Shaping a nanobody against a YlxR domain protein

A phenylalanine on a strand stands out in this binding site, an aromatic ring on a surface otherwise rich in acidic residues. The site also takes in nearby loops and one face of a helix. The target is a YlxR domain-containing protein from Entomoplasmatales, and the binder is a nanobody of 125 residues.

Target sequence: MENKHVVLRKDVSSNKMFPKLELIRIVKDKEGHIFIDQTRKANGRGVYIRPTLEALEKVKKTRALDRGLKTKVDEGIFDLLLEEIKNNWD

Starting nanobody: QVQLVESGGGSVQAGGSLRLSCAASGNVSSIYVMGWFRQGPGKEREGVASINTRVDYTYYTDSVKGRFTISQDNAKNTIYLQMNSLKPEDTAMYFCAGLTEAALYNLKPGDYDYWGRGTQVTVSS

This is the structural model for those sequences.
Amino acid sequence: MENKHVVLRKDVSSNKMFPKLELIRIVKDKEGHIFIDQTRKANGRGVYIRPTLEALEKVKKTRALDRGLKTKVDEGIFDLLLEEIKNNWD
Amino acid sequence: QVQLVESGGGSVQAGGSLRLSCAASGNVSSIYVMGWFRQGPGKEREGVASINTRVDYTYYTDSVKGRFTISQDNAKNTIYLQMNSLKPEDTAMYFCAGLTEAALYNLKPGDYDYWGRGTQVTVSS
């Protein structure tokens, strides 16, 4: 449930709702390029994930990114997510 | 704020090899992906290869797979393009480019933020 002053999005690793600013957004644009959207404003299909190693491991196992982005996701994305978590989310 | 300088271009007979280098300086920590692009006579600039320098992920356009290899030396902030089995259709001005978007790869020239001046590659039959 969203609230009046905080925008919530579903974390695809747990299917629970979190403040949008606490989540990493991954986008597939109309050409099919997949990237971490640090602006949260990029056009395209987006999914959100908690910036934790636990969430990352879970989506690797469940393939939640593939389902959320409606495409087969290159395994290299998980290396990129790990780097994002370590460098920008401590 | 990022400067890119290409080198290694030249003329070579078909079947020969060349190695391009691109040295990056300035705010290099802002770059996720570096790429090689080329523009032949009367053609639009096209992507050749890209490398995500943080996770060492490489990607190639189909026409160069198996012949070209992109690589990096992180200590020197430099990427390379080893071009083997060169063909006359590889003749082009080759450009180095840098992308600040956090992507695994990208071969779209319009998405790139920084550009070098280019180095000419000419392959004669």

Numbering runs sequentially along each chain and follows no antibody scheme. Every structure and binding outcome here is computed rather than measured.

At the start, the binder's CDR3 lies along the target's strand: E101 rests against that phenylalanine, F35, and A102 forms a backbone hydrogen bond with target I36. Binder L104 sits at the start of the helix, and K108 pairs with target E31. From CDR1 and CDR2, Y32, R54, V55 and Y57 reach the helix and nearby loops. Each design is made from the running best, initially this nanobody.

1. The edit is A to R at position 102, in CDR3. Computationally, the binder carrying it compares favorably with the starting nanobody. Arginine keeps the backbone hydrogen bond to target I36, lies against I36 and Q38, hydrogen-bonds to Q38 and forms a salt bridge with E84. Binder Y32 moves its hydrogen bond from target Q38 to N88. A long, positive side chain seems to suit the gap between strand and acidic helix. This becomes the running best.

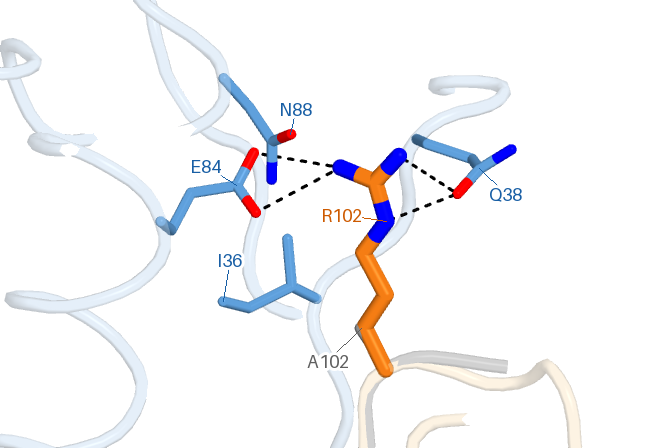
A to R at position 102, with the old side chain in gray, the new one in orange and target I36, Q38, E84 and N88 in blue. Only one of the repeated predictions is pictured each time, with dashes for its possible hydrogen bonds; the description keeps to bonds found in a majority of the models.

2. The edits are R to S at position 54 and Y to W at position 57, both in CDR2. They leave the nanobody a much weaker predicted binder. Beforehand, R54 forms a salt bridge with target E83, and Y57 hydrogen-bonds to D74. Afterward, the binder cannot be placed reliably. Serine has no charge and tryptophan no hydroxyl, so either could be responsible. Both edits are dropped.

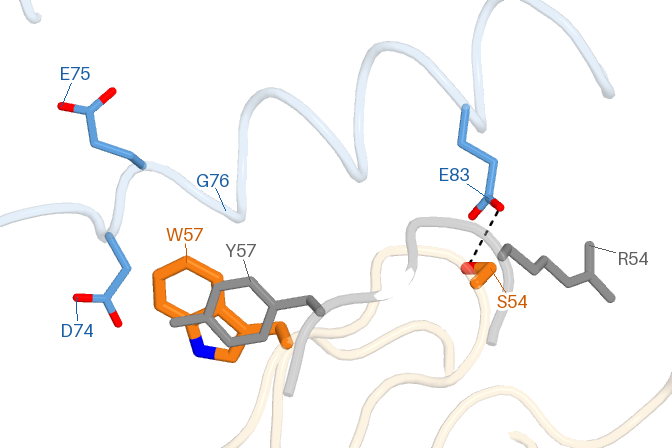
R to S at position 54 and Y to W at position 57, with target D74, E75, G76 and E83.

3. Carrying Y to F at position 32, in CDR1, the binder is expected to attach far less firmly. Tyrosine hydrogen-bonds to N88 on the target's helix, whereas phenylalanine finds no lasting contact. Binder E101 and N106 also lose their hydrogen bonds to target H33. The edit removes only a hydroxyl, which suggests that this group helps seat the wider interface. Y32 stays.

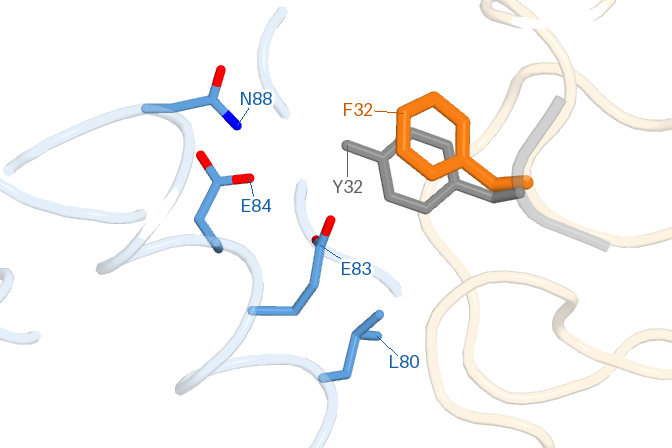
Y to F at position 32, with target L80, E83, E84 and N88.

4. The edit is L to I at position 104, in CDR3. In the calculations, this design binds much less favorably than the running best. Leucine nestles against target D74, G76 and L80, while the isoleucine design has no dependable binding geometry. The two side chains match in size, so the likely difficulty is shape, as isoleucine branches closer to the backbone. L104 stays.

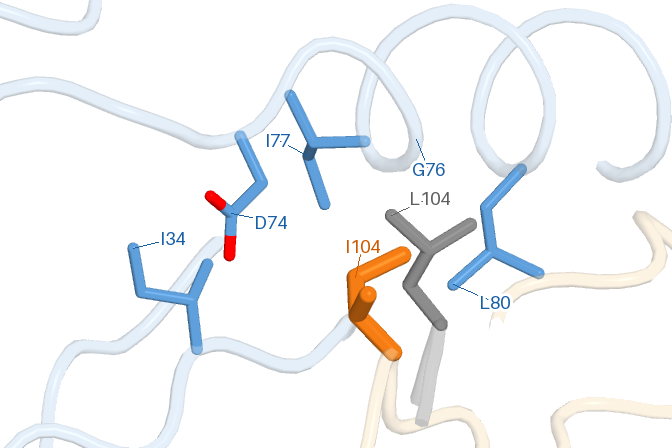
L to I at position 104, with target I34, D74, G76, I77 and L80.

5. The edits are E to V at position 101 and A to P at position 103, in CDR3. They leave predicted binding far weaker. E101 hydrogen-bonds to target H33 and leans on F35, and A103 only grazes the strand and L80. The new contacts are too uncertain to read. Proline may distort the loop beside the strand, or the loss of glutamate may matter. Neither edit is kept.

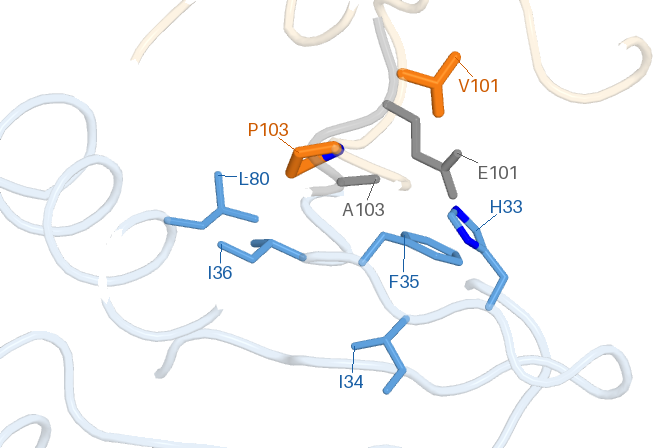
E to V at position 101 and A to P at position 103, laid onto the earlier design's pose, with target H33, I34, F35, I36 and L80.

6. With Y to H at position 32, the binder is predicted to hold the target much less firmly. Tyrosine's hydrogen bond to target N88 gives way to a complex with no trustworthy arrangement. Histidine can form hydrogen bonds but is shorter. Taken with the phenylalanine result, this suggests that the position needs both a polar tip and tyrosine's reach. The running best is unchanged.

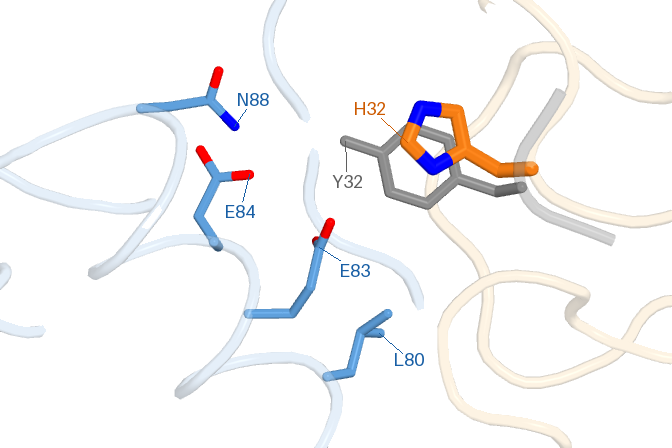
Y to H at position 32, with target L80, E83, E84 and N88.

7. The edits are Y to F at position 57, in CDR2, and N to Y at position 106, in CDR3. Computationally, this design compares unfavorably with the running best. F57 still touches target D74 and G76, and Y106 still touches H33, but their predecessors' hydrogen bonds to D74 and H33 are gone. Binder Y105 gains contact with H33, while E101 loses its hold on H33 and F35. Packing apparently fails to replace the polar contacts, though neither edit can be singled out. Both are discarded.

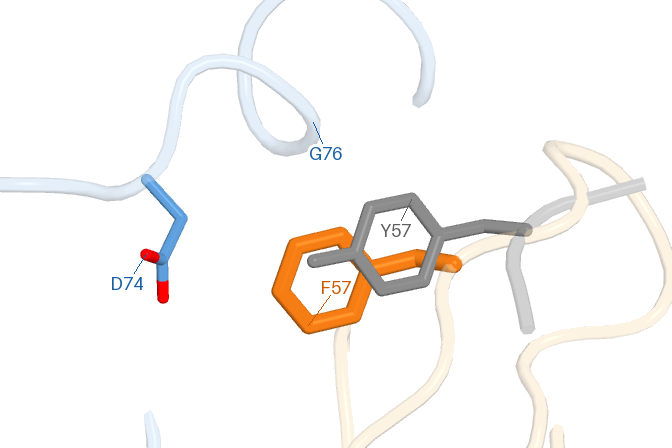
Y to F at position 57, with target D74 and G76.

8. The edits are A to P at position 103 and K to P at position 108. They leave the nanobody a far weaker binder in the prediction. A103 brushes the target's strand and K108 forms a salt bridge with E31, but the edited binder finds no convincing placement. The prolines remove a positive charge and restrict the CDR3 backbone, and either effect could explain the result. Neither is carried forward.

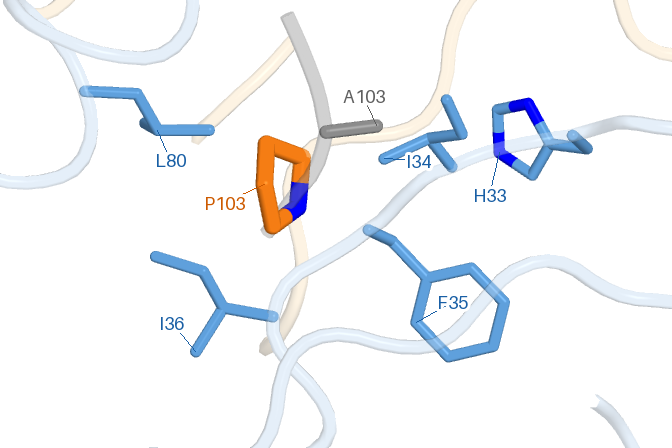
A to P at position 103, laid onto the earlier design's pose, with target H33, I34, F35, I36 and L80.

9. Carrying K to S at position 108, the binder is expected to attach less firmly. The salt bridge with target E31 becomes a hydrogen bond, and binder E101 and N106 lose their hydrogen bonds to H33. Binder D111 also comes close to target D29 and E31, all negatively charged. Lysine probably helps offset the charge of this acidic patch. K108 stays.

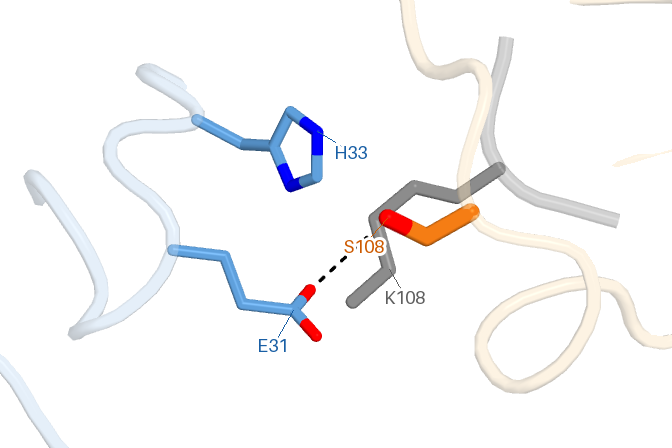
K to S at position 108, with target E31 and H33.

10. The edits are E to R at position 101 and A to F at position 103. Computed binding compares favorably with the running best. F103 packs against target H33 and F35, which alanine only skims, and binder Y105 also meets H33. R101 has just a glancing contact with F35, the hydrogen bonds from positions 101 and 106 to H33 disappear, and binder D111 nears the like-charged target D29. Added packing or a better overall charge match may outweigh these costs, but the edits are not separated. Both enter the running best.

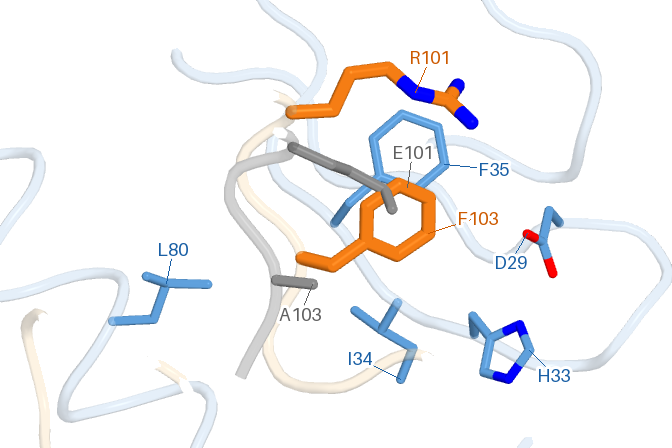
E to R at position 101 and A to F at position 103, with target D29, H33, I34, F35 and L80.

11. The edits are F to P at position 103 and Y to H at position 105. They leave modelled binding much weaker. Both original rings rest on target H33, and F103 also on F35, whereas no reliable complex emerges for their replacements. Proline at 103 again accompanies a large loss, though always alongside another edit. The running best stands.

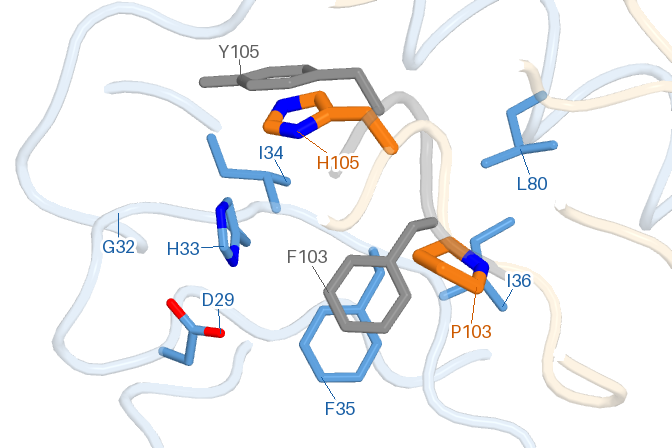
F to P at position 103 and Y to H at position 105, with target D29, H33, I34, F35 and I36.

12. With R to G at position 102, the binder is predicted to attach far less firmly. The backbone hydrogen bond to target I36 survives, but the contacts with Q38 and the salt bridge with E84 vanish. Binder R54 loses its salt bridge with E83, while Y32 regains a hydrogen bond to Q38. Backbone pairing alone appears insufficient, and glycine may also loosen the loop. R102 stays.

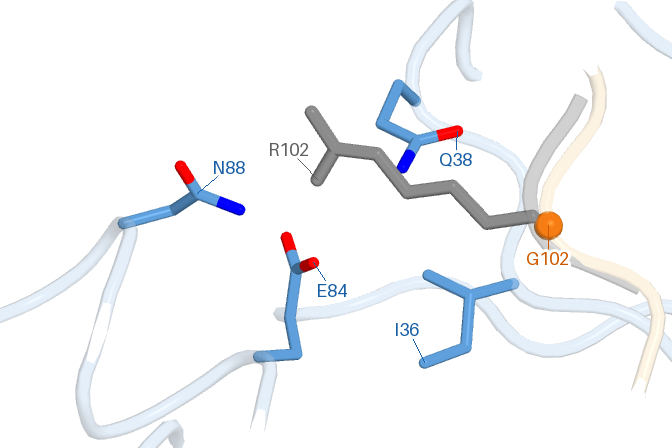
R to G at position 102, with target I36, Q38, E84 and N88.

13. The edit is F to T at position 103. Computationally, this design binds more favorably than the running best. Threonine gives up packing against target H33, keeps it against F35 and adds a hydrogen bond to the backbone of I34. Binder R101 now lies on F35 and forms a salt bridge with D29. Binder V55 and Y105 lose contact with E83 and H33, respectively, and D111 trades its closeness to D29 for E31. A small polar residue seems to fit the strand while making room for R101. This becomes the running best.

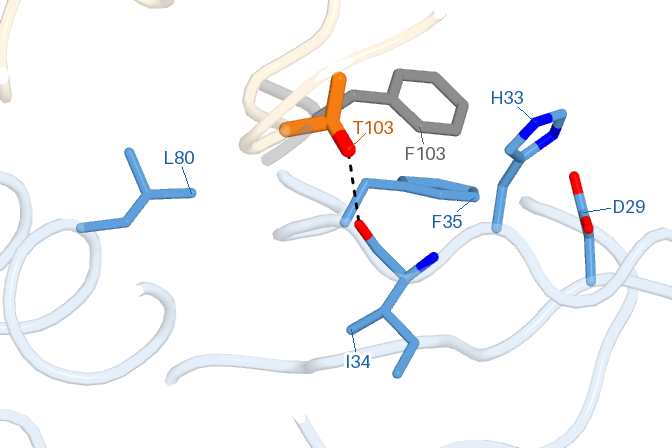
F to T at position 103, with target D29, H33, I34, F35 and L80.

14. The edit R to P at position 101 leaves the nanobody a much weaker predicted binder. Arginine engages target D29 and F35, whereas proline makes no consistent contact, and binder Y32 loses its hydrogen bond to N88. Uncovering F35 and constraining the loop are both plausible causes. R101 stays.

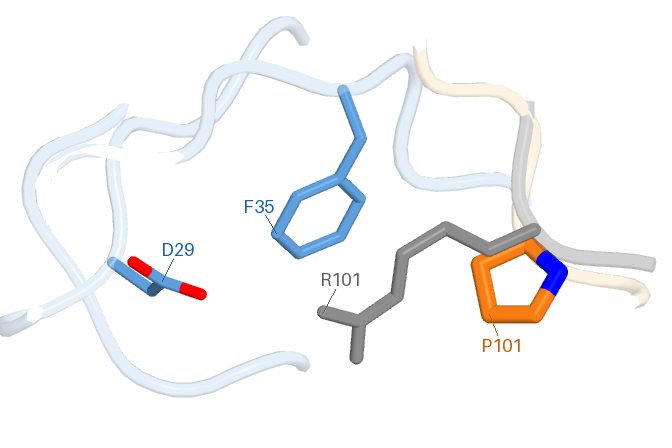
R to P at position 101, with target D29 and F35.

15. Carrying R to F at position 101, the binder is expected to hold on much less firmly. Phenylalanine still packs against target F35 but cannot form the salt bridge with D29. The contacts alone do not show whether the lost charge or the rigid, bulky ring is responsible. The edit is dropped.

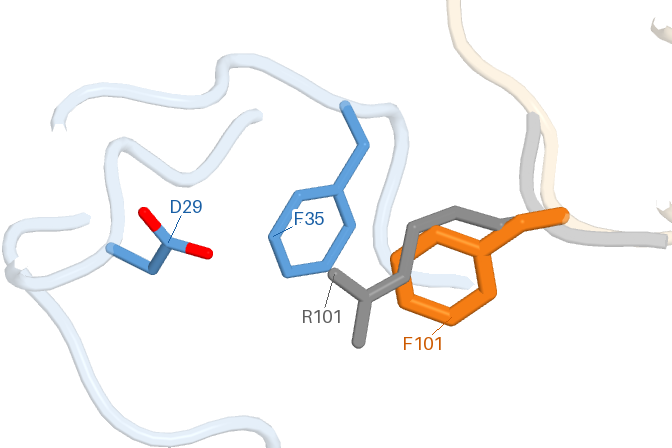
R to F at position 101, with target D29 and F35.

16. The edit is R to F at position 102. Computed binding compares very unfavorably with the running best. The backbone hydrogen bond remains, and the ring touches target L80, E83 and E84 as well as I36 and Q38. However, the E84 salt bridge is gone, binder Y32 loses L80 and N88, and Y57 loses G76. A nonpolar ring probably suits these glutamates poorly and may crowd Y32. R102 stays.

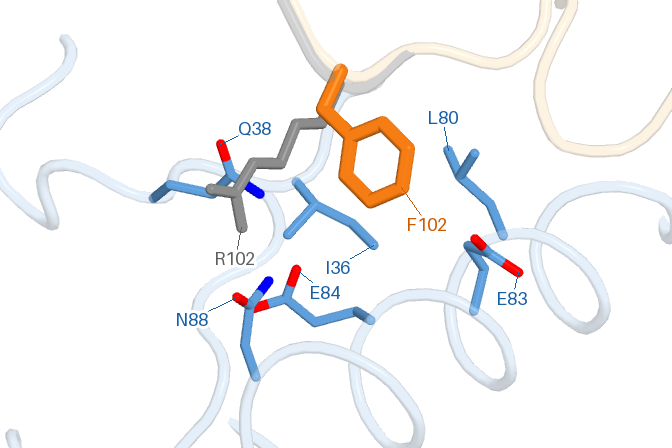
R to F at position 102, with target I36, Q38, L80, E83, E84 and N88.

17. The edit R to M at position 101 leaves the nanobody about equally good in predicted binding. Methionine keeps the packing against target F35 without the D29 salt bridge, and binder L104 loses contact with L80. The salt bridge therefore looks dispensable. Given the proline and phenylalanine results, a long, flexible chain against F35 seems to matter more. The running best keeps R101.

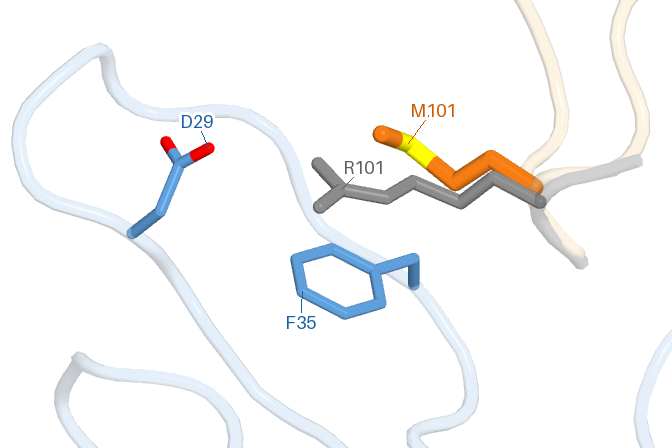
R to M at position 101, with target D29 and F35.

The best overall is design 13, which carries E to R at position 101, A to R at position 102 and A to T at position 103. It is predicted to bind far better than the starting nanobody, and its interface is modelled with confidence.

Final nanobody: QVQLVESGGGSVQAGGSLRLSCAASGNVSSIYVMGWFRQGPGKEREGVASINTRVDYTYYTDSVKGRFTISQDNAKNTIYLQMNSLKPEDTAMYFCAGLTRRTLYNLKPGDYDYWGRGTQVTVSS

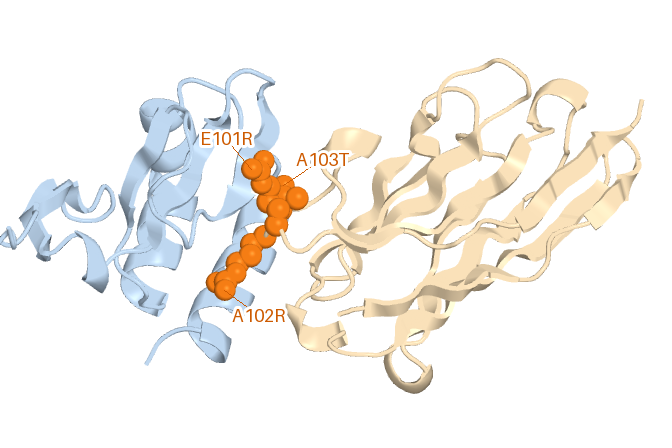
The whole final complex, with the target in pale blue, the binder in pale orange and the side chains that differ from the start as orange spheres.

Against this target, the predictions favor a CDR3 that pairs with the strand and brings positive charge to the acidic residues around it. They favor a long, flexible arginine or methionine at binder position 101 against target F35, and arginine at 102 to reach E84. Threonine is preferred at 103, where it bonds to the backbone of target I34, along with leucine at 104 against the helix and lysine at 108 beside E31. Outside CDR3, they favor tyrosine at 32 for its reach to target N88. Binder R54 and Y57 also look worth keeping, although they are only ever changed in paired edits.

The predictions disfavor phenylalanine at 101 or 102, glycine at 102, serine at 108 and proline in the stretch of CDR3 that meets the strand. They also caution against edits that merely look conservative, since removing the hydroxyl at 32 or moving the branch at 104 brings a large computed loss.